The target, an HdeA/HdeB family protein from an unclassified Bosea, possibly one domain of it: MPSSADRRSLPLAFAFLAALSASDLSPVAAQPAPSKRNWADEKCVRYGRGWSEALKRFGQAGLGPQFLARHDAFLASGCSGAHDVCARSAEELKMANIMVIVAMNAGMASTFPPFACPK

The starting antibody Fv: VH: EVQLQQSGAELVRAGSSVKMSCKASGYTGEIYNINWVKQRPGQGLEWIGYISIKEGYTKYNEKFKGKTTLTVDKSSSTAYMQLRSLTSEDSAVYFCARLVAPFFDYKYAYWGQGTTLTVSS VL: DIQMTQTTSSLSASLGDRVTISCRASQDVLNLLNWYQQKPDGTVSLLIYYASNLASGVPSRFSGSGSGTDYSLTISNLEQEDIATYFCQQFISLTLTFGGGTKLEIK

Binder residues carry the prefix H: or L: for the heavy or light chain, and target residues have none. Numbering is sequential along each chain. All structures and effects on binding described here were predicted by computer, not measured.

The site was mostly helical. One stretch, from W39 to F58, displayed charged residues such as K43, R46, E53 and R57. Another, from K94 to A106, offered hydrophobic side chains such as I98, I101 and M104, and led into a loop from G107 to S110. In the starting model, CDR-H2 met W39, K43, M104 and A109, CDR-H1 lay by R46 and the start of the loop, and CDR-H3 reached E53. The light chain covered R57, F58, K94, V100 and M104. Each trial was built on, and compared with, the best design so far, called the baseline.

## Trial 1: L:S93->N

L:S93, in CDR-L3, only grazed I101. With asparagine there, the design ranked about the same, and the baseline stayed. The pose shifted, but the new residue was just as marginal to I101, suggesting that this polar swap had little to work with.

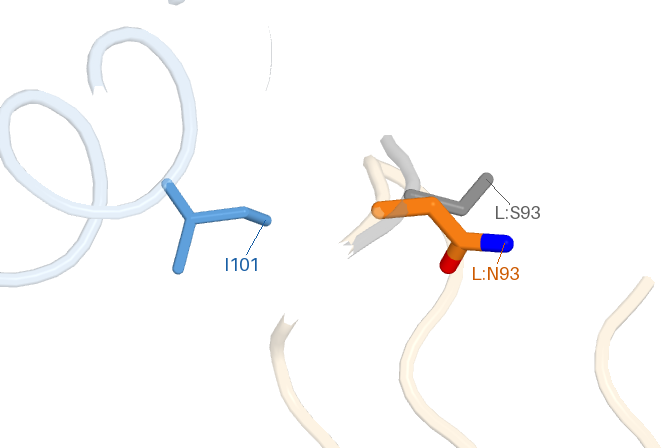
L:S93->N beside I101, with the old side chain gray, the new one orange and target residues blue, as in all close-ups. Dashes in these pictures mark polar contacts in a single prediction; a bond that most other predictions lack is treated as absent in the text.

## Trial 2: H:Y27->K

H:Y27, in CDR-H1, had no consistent contact with the target. The lysine variant ranked better and became the baseline. Lysine made no lasting contact either, but the pose moved, bringing H:N33 against N105, H:S52 against G107 and H:K59 against M104. Any benefit was probably indirect, through how the heavy chain sat.

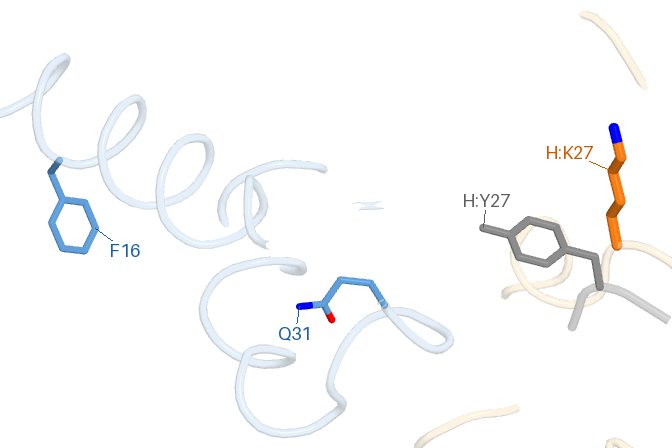
H:Y27->K, shown with target residues F16 and Q31.

## Trial 3: H:I31->K

H:I31, also in CDR-H1, had no regular partner on the target. The modelled interface deteriorated, and the mutation was dropped. H:K31 lay against R46 and hydrogen-bonded to it through its own backbone. However, H:N33 lost its packing and hydrogen bond with N105, and H:S52 left G107. These losses may have outweighed the new contact.

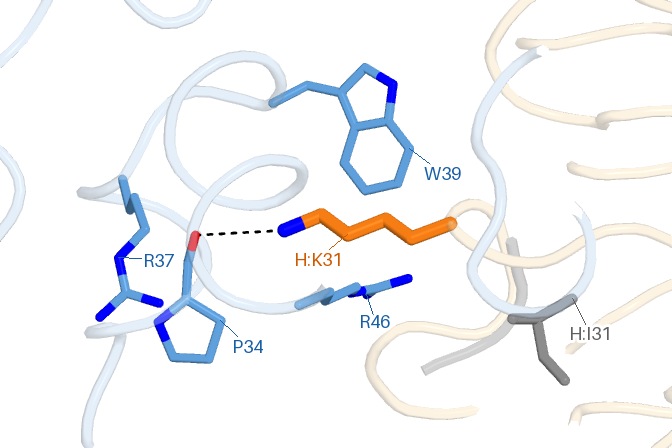
H:I31->K with P34, R37, W39 and R46, the old binder overlaid on the new pose.

## Trial 4: H:K54->R/H:P102->L/L:L30->Y

H:K54 in CDR-H2 rested on W39, H:P102 in CDR-H3 on I101 and V102, and L:L30 in CDR-L1 on F58. Together the mutations left the ranking essentially unchanged, and none was kept. Each new residue retained its predecessor's partners. L:Y30 also reached K94, while H:N33 lost its packing with N105, so small gains and losses may have cancelled.

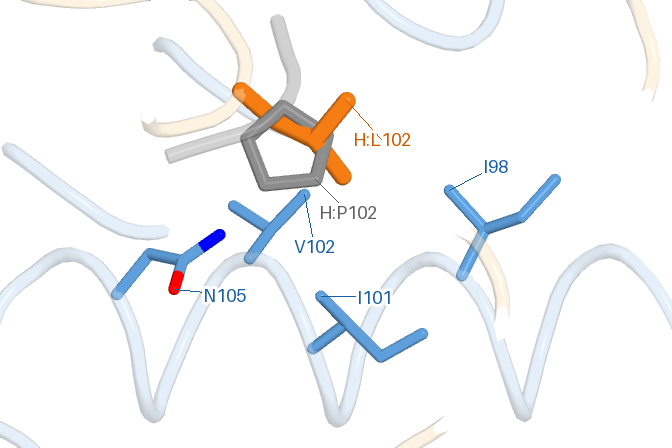
H:P102->L with I98, I101, V102 and N105.

## Trial 5: L:F91->Y

L:F91, in CDR-L3, made only glancing contact with I101. Adding a hydroxyl to its ring made no real difference to the ranking, and the baseline stood. Tyrosine remained peripheral to I101. Elsewhere H:F104 gained V102 and L:L94 gained M104, but CDR-H2 lost contacts with M104, G107 and M108, apparently an even trade.

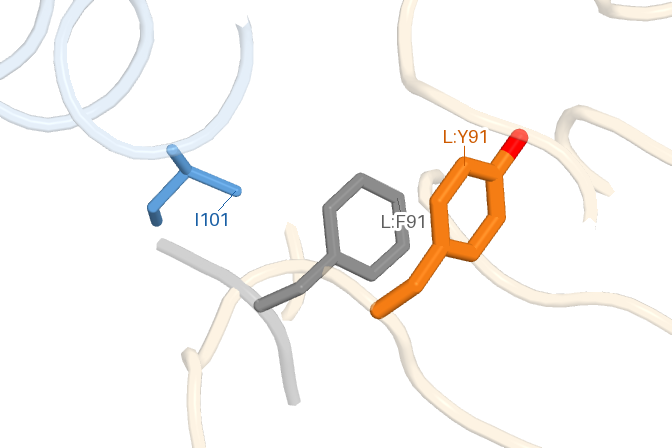
L:F91->Y beside I101.

## Trial 6: H:K54->R

This trial changed only H:K54, which lay against W39. The design ranked level with the baseline and was not kept. Arginine met W39 just as lysine had. Both offer a long, positively charged side chain that can lie along an aromatic ring, which probably made them interchangeable.

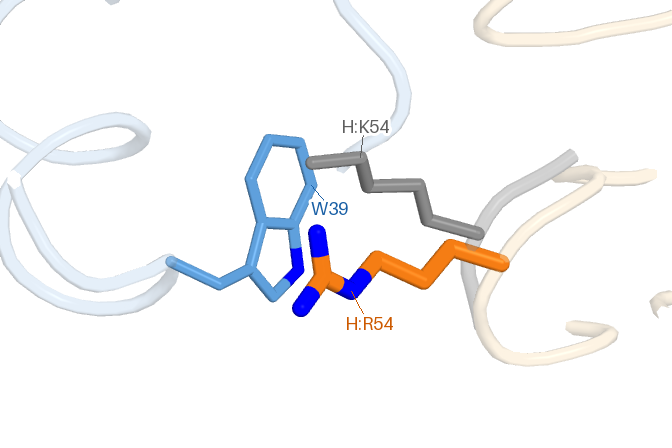
H:K54->R beside W39.

## Trial 7: H:F103->H

H:F103, in CDR-H3, nestled among G50, E53, A54, R57, F58 and I98. Histidine ranked worse and was discarded. It kept only E53, while H:F104 lost R49 and L:L30 lost F58. New contacts elsewhere, including a salt bridge from L:D28 to K94, did not compensate. The smaller, more polar ring seems a poor match for this partly hydrophobic patch between helices.

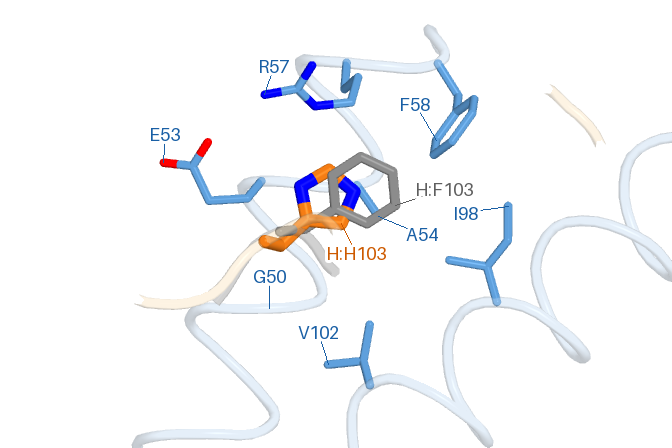
H:F103->H among G50, E53, A54, R57, F58, I98 and V102.

## Trial 8: H:Y32->R/L:L30->Y/L:Y50->F

H:Y32 in CDR-H1 leaned against R46 and A106, L:L30 touched F58, and L:Y50 in CDR-L2 touched R57. The modelled interface deteriorated, so the baseline was retained. H:R32 kept the same neighbors but placed a positive charge close to R46. L:Y30 traded F58 for K94, and L:F50 stayed against R57. Charge repulsion is a plausible cause, though this combination could not single it out.

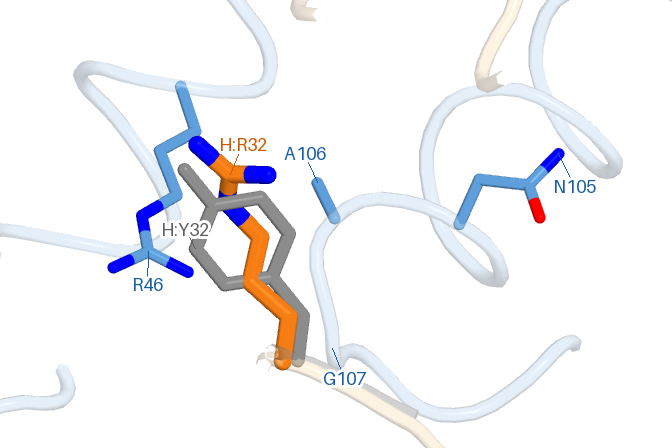
H:Y32->R with R46, N105, A106 and G107.

## Trial 9: H:A101->R

The small side chain of H:A101, in CDR-H3, fitted against N105. With arginine the design ranked worse, and alanine stayed. H:R101 merely brushed N105, and H:N33 lost its packing with that residue too. There was probably too little room for a long, charged side chain.

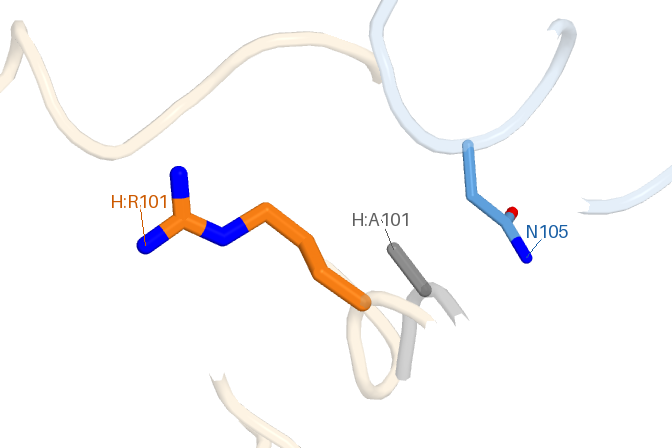
H:A101->R beside N105.

## Trial 10: H:Y32->W

H:Y32, against R46 and A106, was replaced by a larger aromatic residue. The ranking held steady, and tryptophan was not adopted. It kept both partners, while contact with V102 passed from H:P102 to H:F104. The extra ring surface appeared to be tolerated without adding anything.

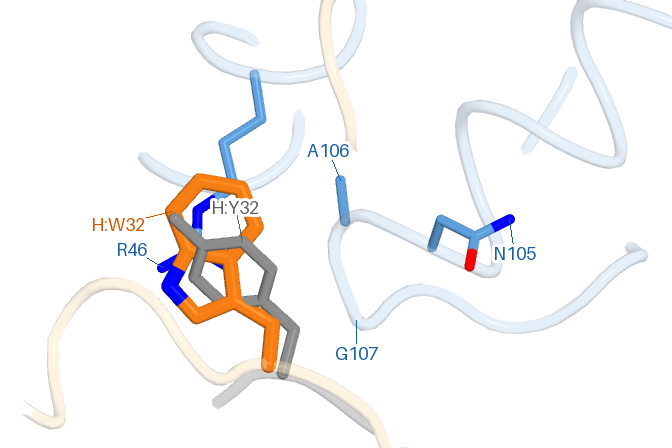
H:Y32->W with R46, N105, A106 and G107.

## Trial 11: H:I31->K/H:N33->S/H:P102->L

H:I31 had no settled contact, H:N33 in CDR-H1 touched N105 and hydrogen-bonded to its backbone, and H:P102 lay on I101 and V102. The modelled interface improved, and all three mutations entered the baseline.

H:K31 again met R46 through packing and a backbone hydrogen bond. H:S33 stayed against N105 and bonded to the backbone of M104 and G107, while H:L102 reached F58. H:N35 gained a hydrogen bond to N105 and L:Y50 picked up F58, although H:F104 lost A106 and L:L30 lost F58. The short serine may have suited the exposed backbone at the helix end, but it was not tested alone. H:I31->K had ranked worse by itself, so a mutation that fails alone can still belong to a better combination.

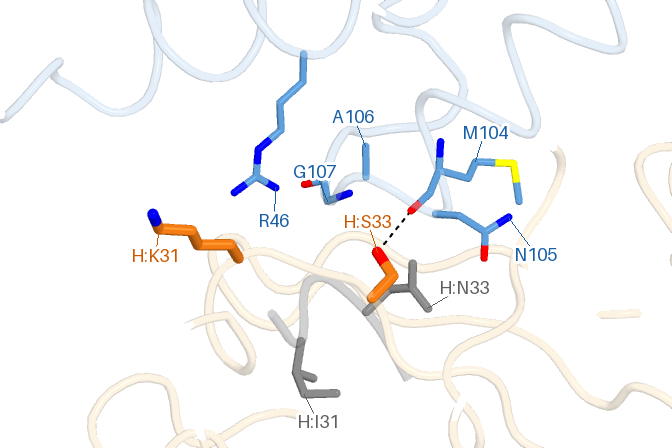
H:N33->S and H:I31->K with R46, M104, N105, A106 and G107.

## Trial 12: H:S33->E/H:F103->L/L:D28->L

H:S33 bonded to the backbone of M104 and G107 and touched N105. H:F103 contacted E53, A54, R57 and I98, and L:D28 in CDR-L1 skimmed K94. This variant ranked far worse and was rejected. It could not be placed reliably on the target, so its contacts were unknown. A glutamate facing backbone carbonyls, the loss of the aromatic ring and the loss of a negative charge near K94 could each have contributed.

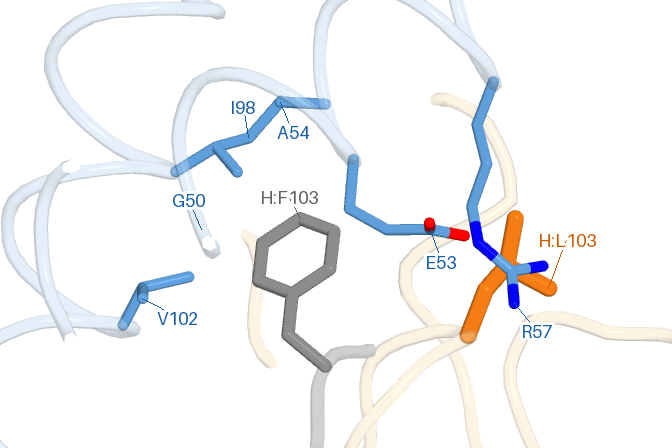
H:F103->L with G50, E53, A54, R57, I98 and V102, the variant overlaid on the earlier design's pose.

## Trial 13: L:F91->T

L:F91 still sat at the fringe of I101. Threonine ranked better and was carried forward. It hardly touched I101 either, but H:S33 formed a backbone-to-backbone hydrogen bond with N105, the backbone of H:L99 also bonded to N105, and L:I92 settled against I98. H:N35 gave up its bond to N105, and H:F103 left E53. Since tyrosine here had been neutral, removing the bulky ring may have let the neighboring loops settle more favorably.

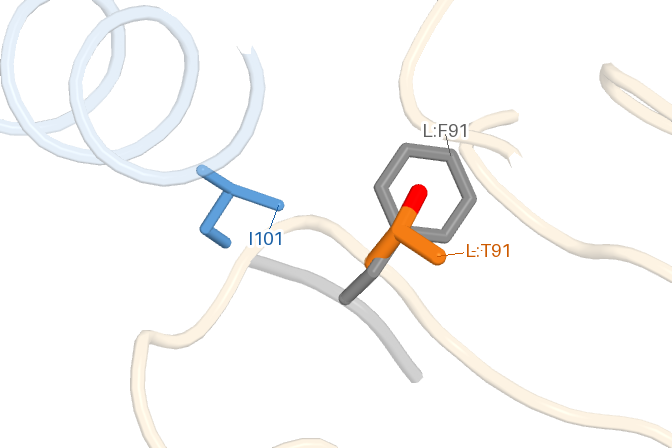
L:F91->T beside I101.

## Trial 14: H:F103->Y/H:D105->N/L:L94->I

In CDR-H3, H:F103 rested on R57 and H:D105 lightly touched N105. L:L94 in CDR-L3 covered V100 and I101. Conservative as the mutations looked, the modelled interface deteriorated sharply, and all were discarded. H:Y103 only grazed E53, H:N105 had no stable partner, and L:I94 contacted V100 and M104. H:L99 lost its bond to N105, H:A101 lost I101 and H:L102 lost G50. CDR-H3 appeared to have been unseated, though no single mutation could be blamed.

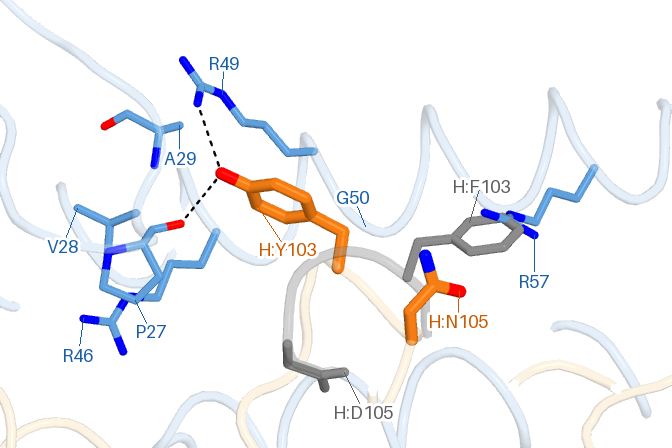
H:F103->Y and H:D105->N with P27, V28, A29, R46, R49, G50 and R57, the old binder overlaid on the new pose.

## Trial 15: H:Y32->G

This mutation removed the side chain of H:Y32, which lay against R46 and A106. The design ranked worse, so tyrosine remained. Glycine made only faint contact with R46 and N105 through G107. H:S33 lost its backbone-to-backbone bond with N105, H:L102 lost G50 and L:I92 lost I98. In this setting, the ring probably helped steady the surrounding contacts.

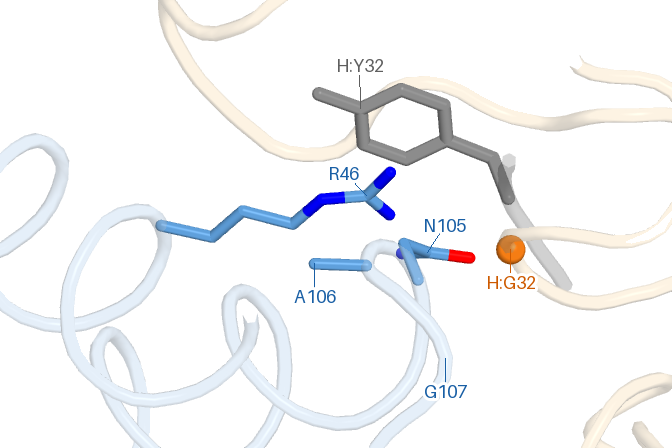
H:Y32->G with R46, N105, A106 and G107.

## Trial 16: H:K54->R/H:T58->A/L:L30->Y

H:K54 touched W39, H:T58 in CDR-H2 had no persistent contact, and L:L30 touched F58 and K94. The result was a near tie, leaving the baseline in place. H:R54 and L:Y30 kept those partners, and H:A58 found none. H:S52 bonded to the backbone of G107 and H:Y57 to S110, but H:S33 lost its hold on N105 and G107. Contacts seem to have been redistributed without net benefit.

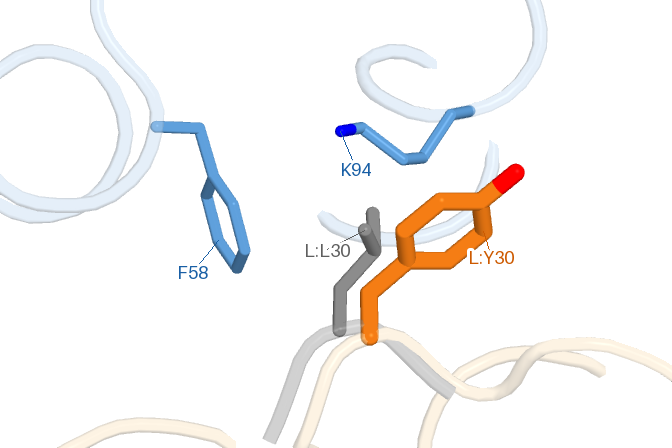
L:L30->Y with F58 and K94.

## Trial 17: H:Y32->G/L:L30->Y/L:I92->V

H:Y32 contacted R46 and A106, L:L30 contacted F58 and K94, and L:I92 in CDR-L3 contacted I98. The design ranked about the same and was not adopted. H:G32 only brushed N105 through G107, L:Y30 kept just K94, and L:V92 skimmed N97, I98 and I101. L:L94 gained M104, while H:S33 lost contacts with N105 and G107. The contacts do not explain why glycine was tolerated here when it had ranked worse alone.

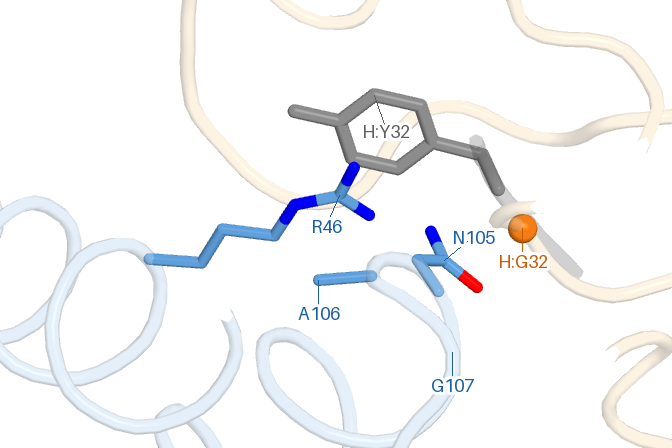
H:Y32->G with R46, N105, A106 and G107.

## The resulting design

The best design, from trial 13, carried H:Y27->K/H:I31->K/H:N33->S/H:P102->L/L:F91->T: VH: EVQLQQSGAELVRAGSSVKMSCKASGKTGEKYSINWVKQRPGQGLEWIGYISIKEGYTKYNEKFKGKTTLTVDKSSSTAYMQLRSLTSEDSAVYFCARLVALFFDYKYAYWGQGTTLTVSS VL: DIQMTQTTSSLSASLGDRVTISCRASQDVLNLLNWYQQKPDGTVSLLIYYASNLASGVPSRFSGSGSGTDYSLTISNLEQEDIATYFCQQTISLTLTFGGGTKLEIK

It ranked far better than the start, and its interface was predicted with confidence.

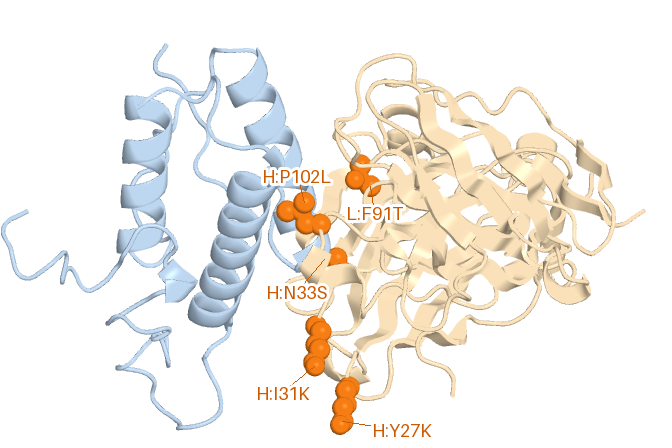
The whole final complex, with the target pale blue, the binder pale orange and the side chains that differ from the start as orange spheres.

## What the target wants

The predictions favored close contact with the helix end from M104 to G107. The small, polar H:S33 bonded to its backbone, the backbone of H:L99 bonded to N105, and the compact H:A101 fitted alongside. The adjoining hydrophobic face, I98 through M104, took nonpolar side chains, including H:L102, L:I92, L:L94 and L:L96.

On the other stretch, the models favored phenylalanine at H:103 near R57, supported by H:F104 along R49 to E53 and L:Y50 at R57 and F58. An aromatic residue at H:32 suited R46, although glycine was tolerated in one combination. W39 accepted lysine or arginine at H:54, while H:E55 bonded to W39 and paired with K43. Lysine at H:27 and threonine at L:91 helped with little or no direct contact.

The predictions argued against arginine at H:101 and against replacing H:F103, since every design that did so ranked worse. Less certainly, because they appeared only in combinations, arginine at H:32 and glutamate at H:33 were also choices to avoid.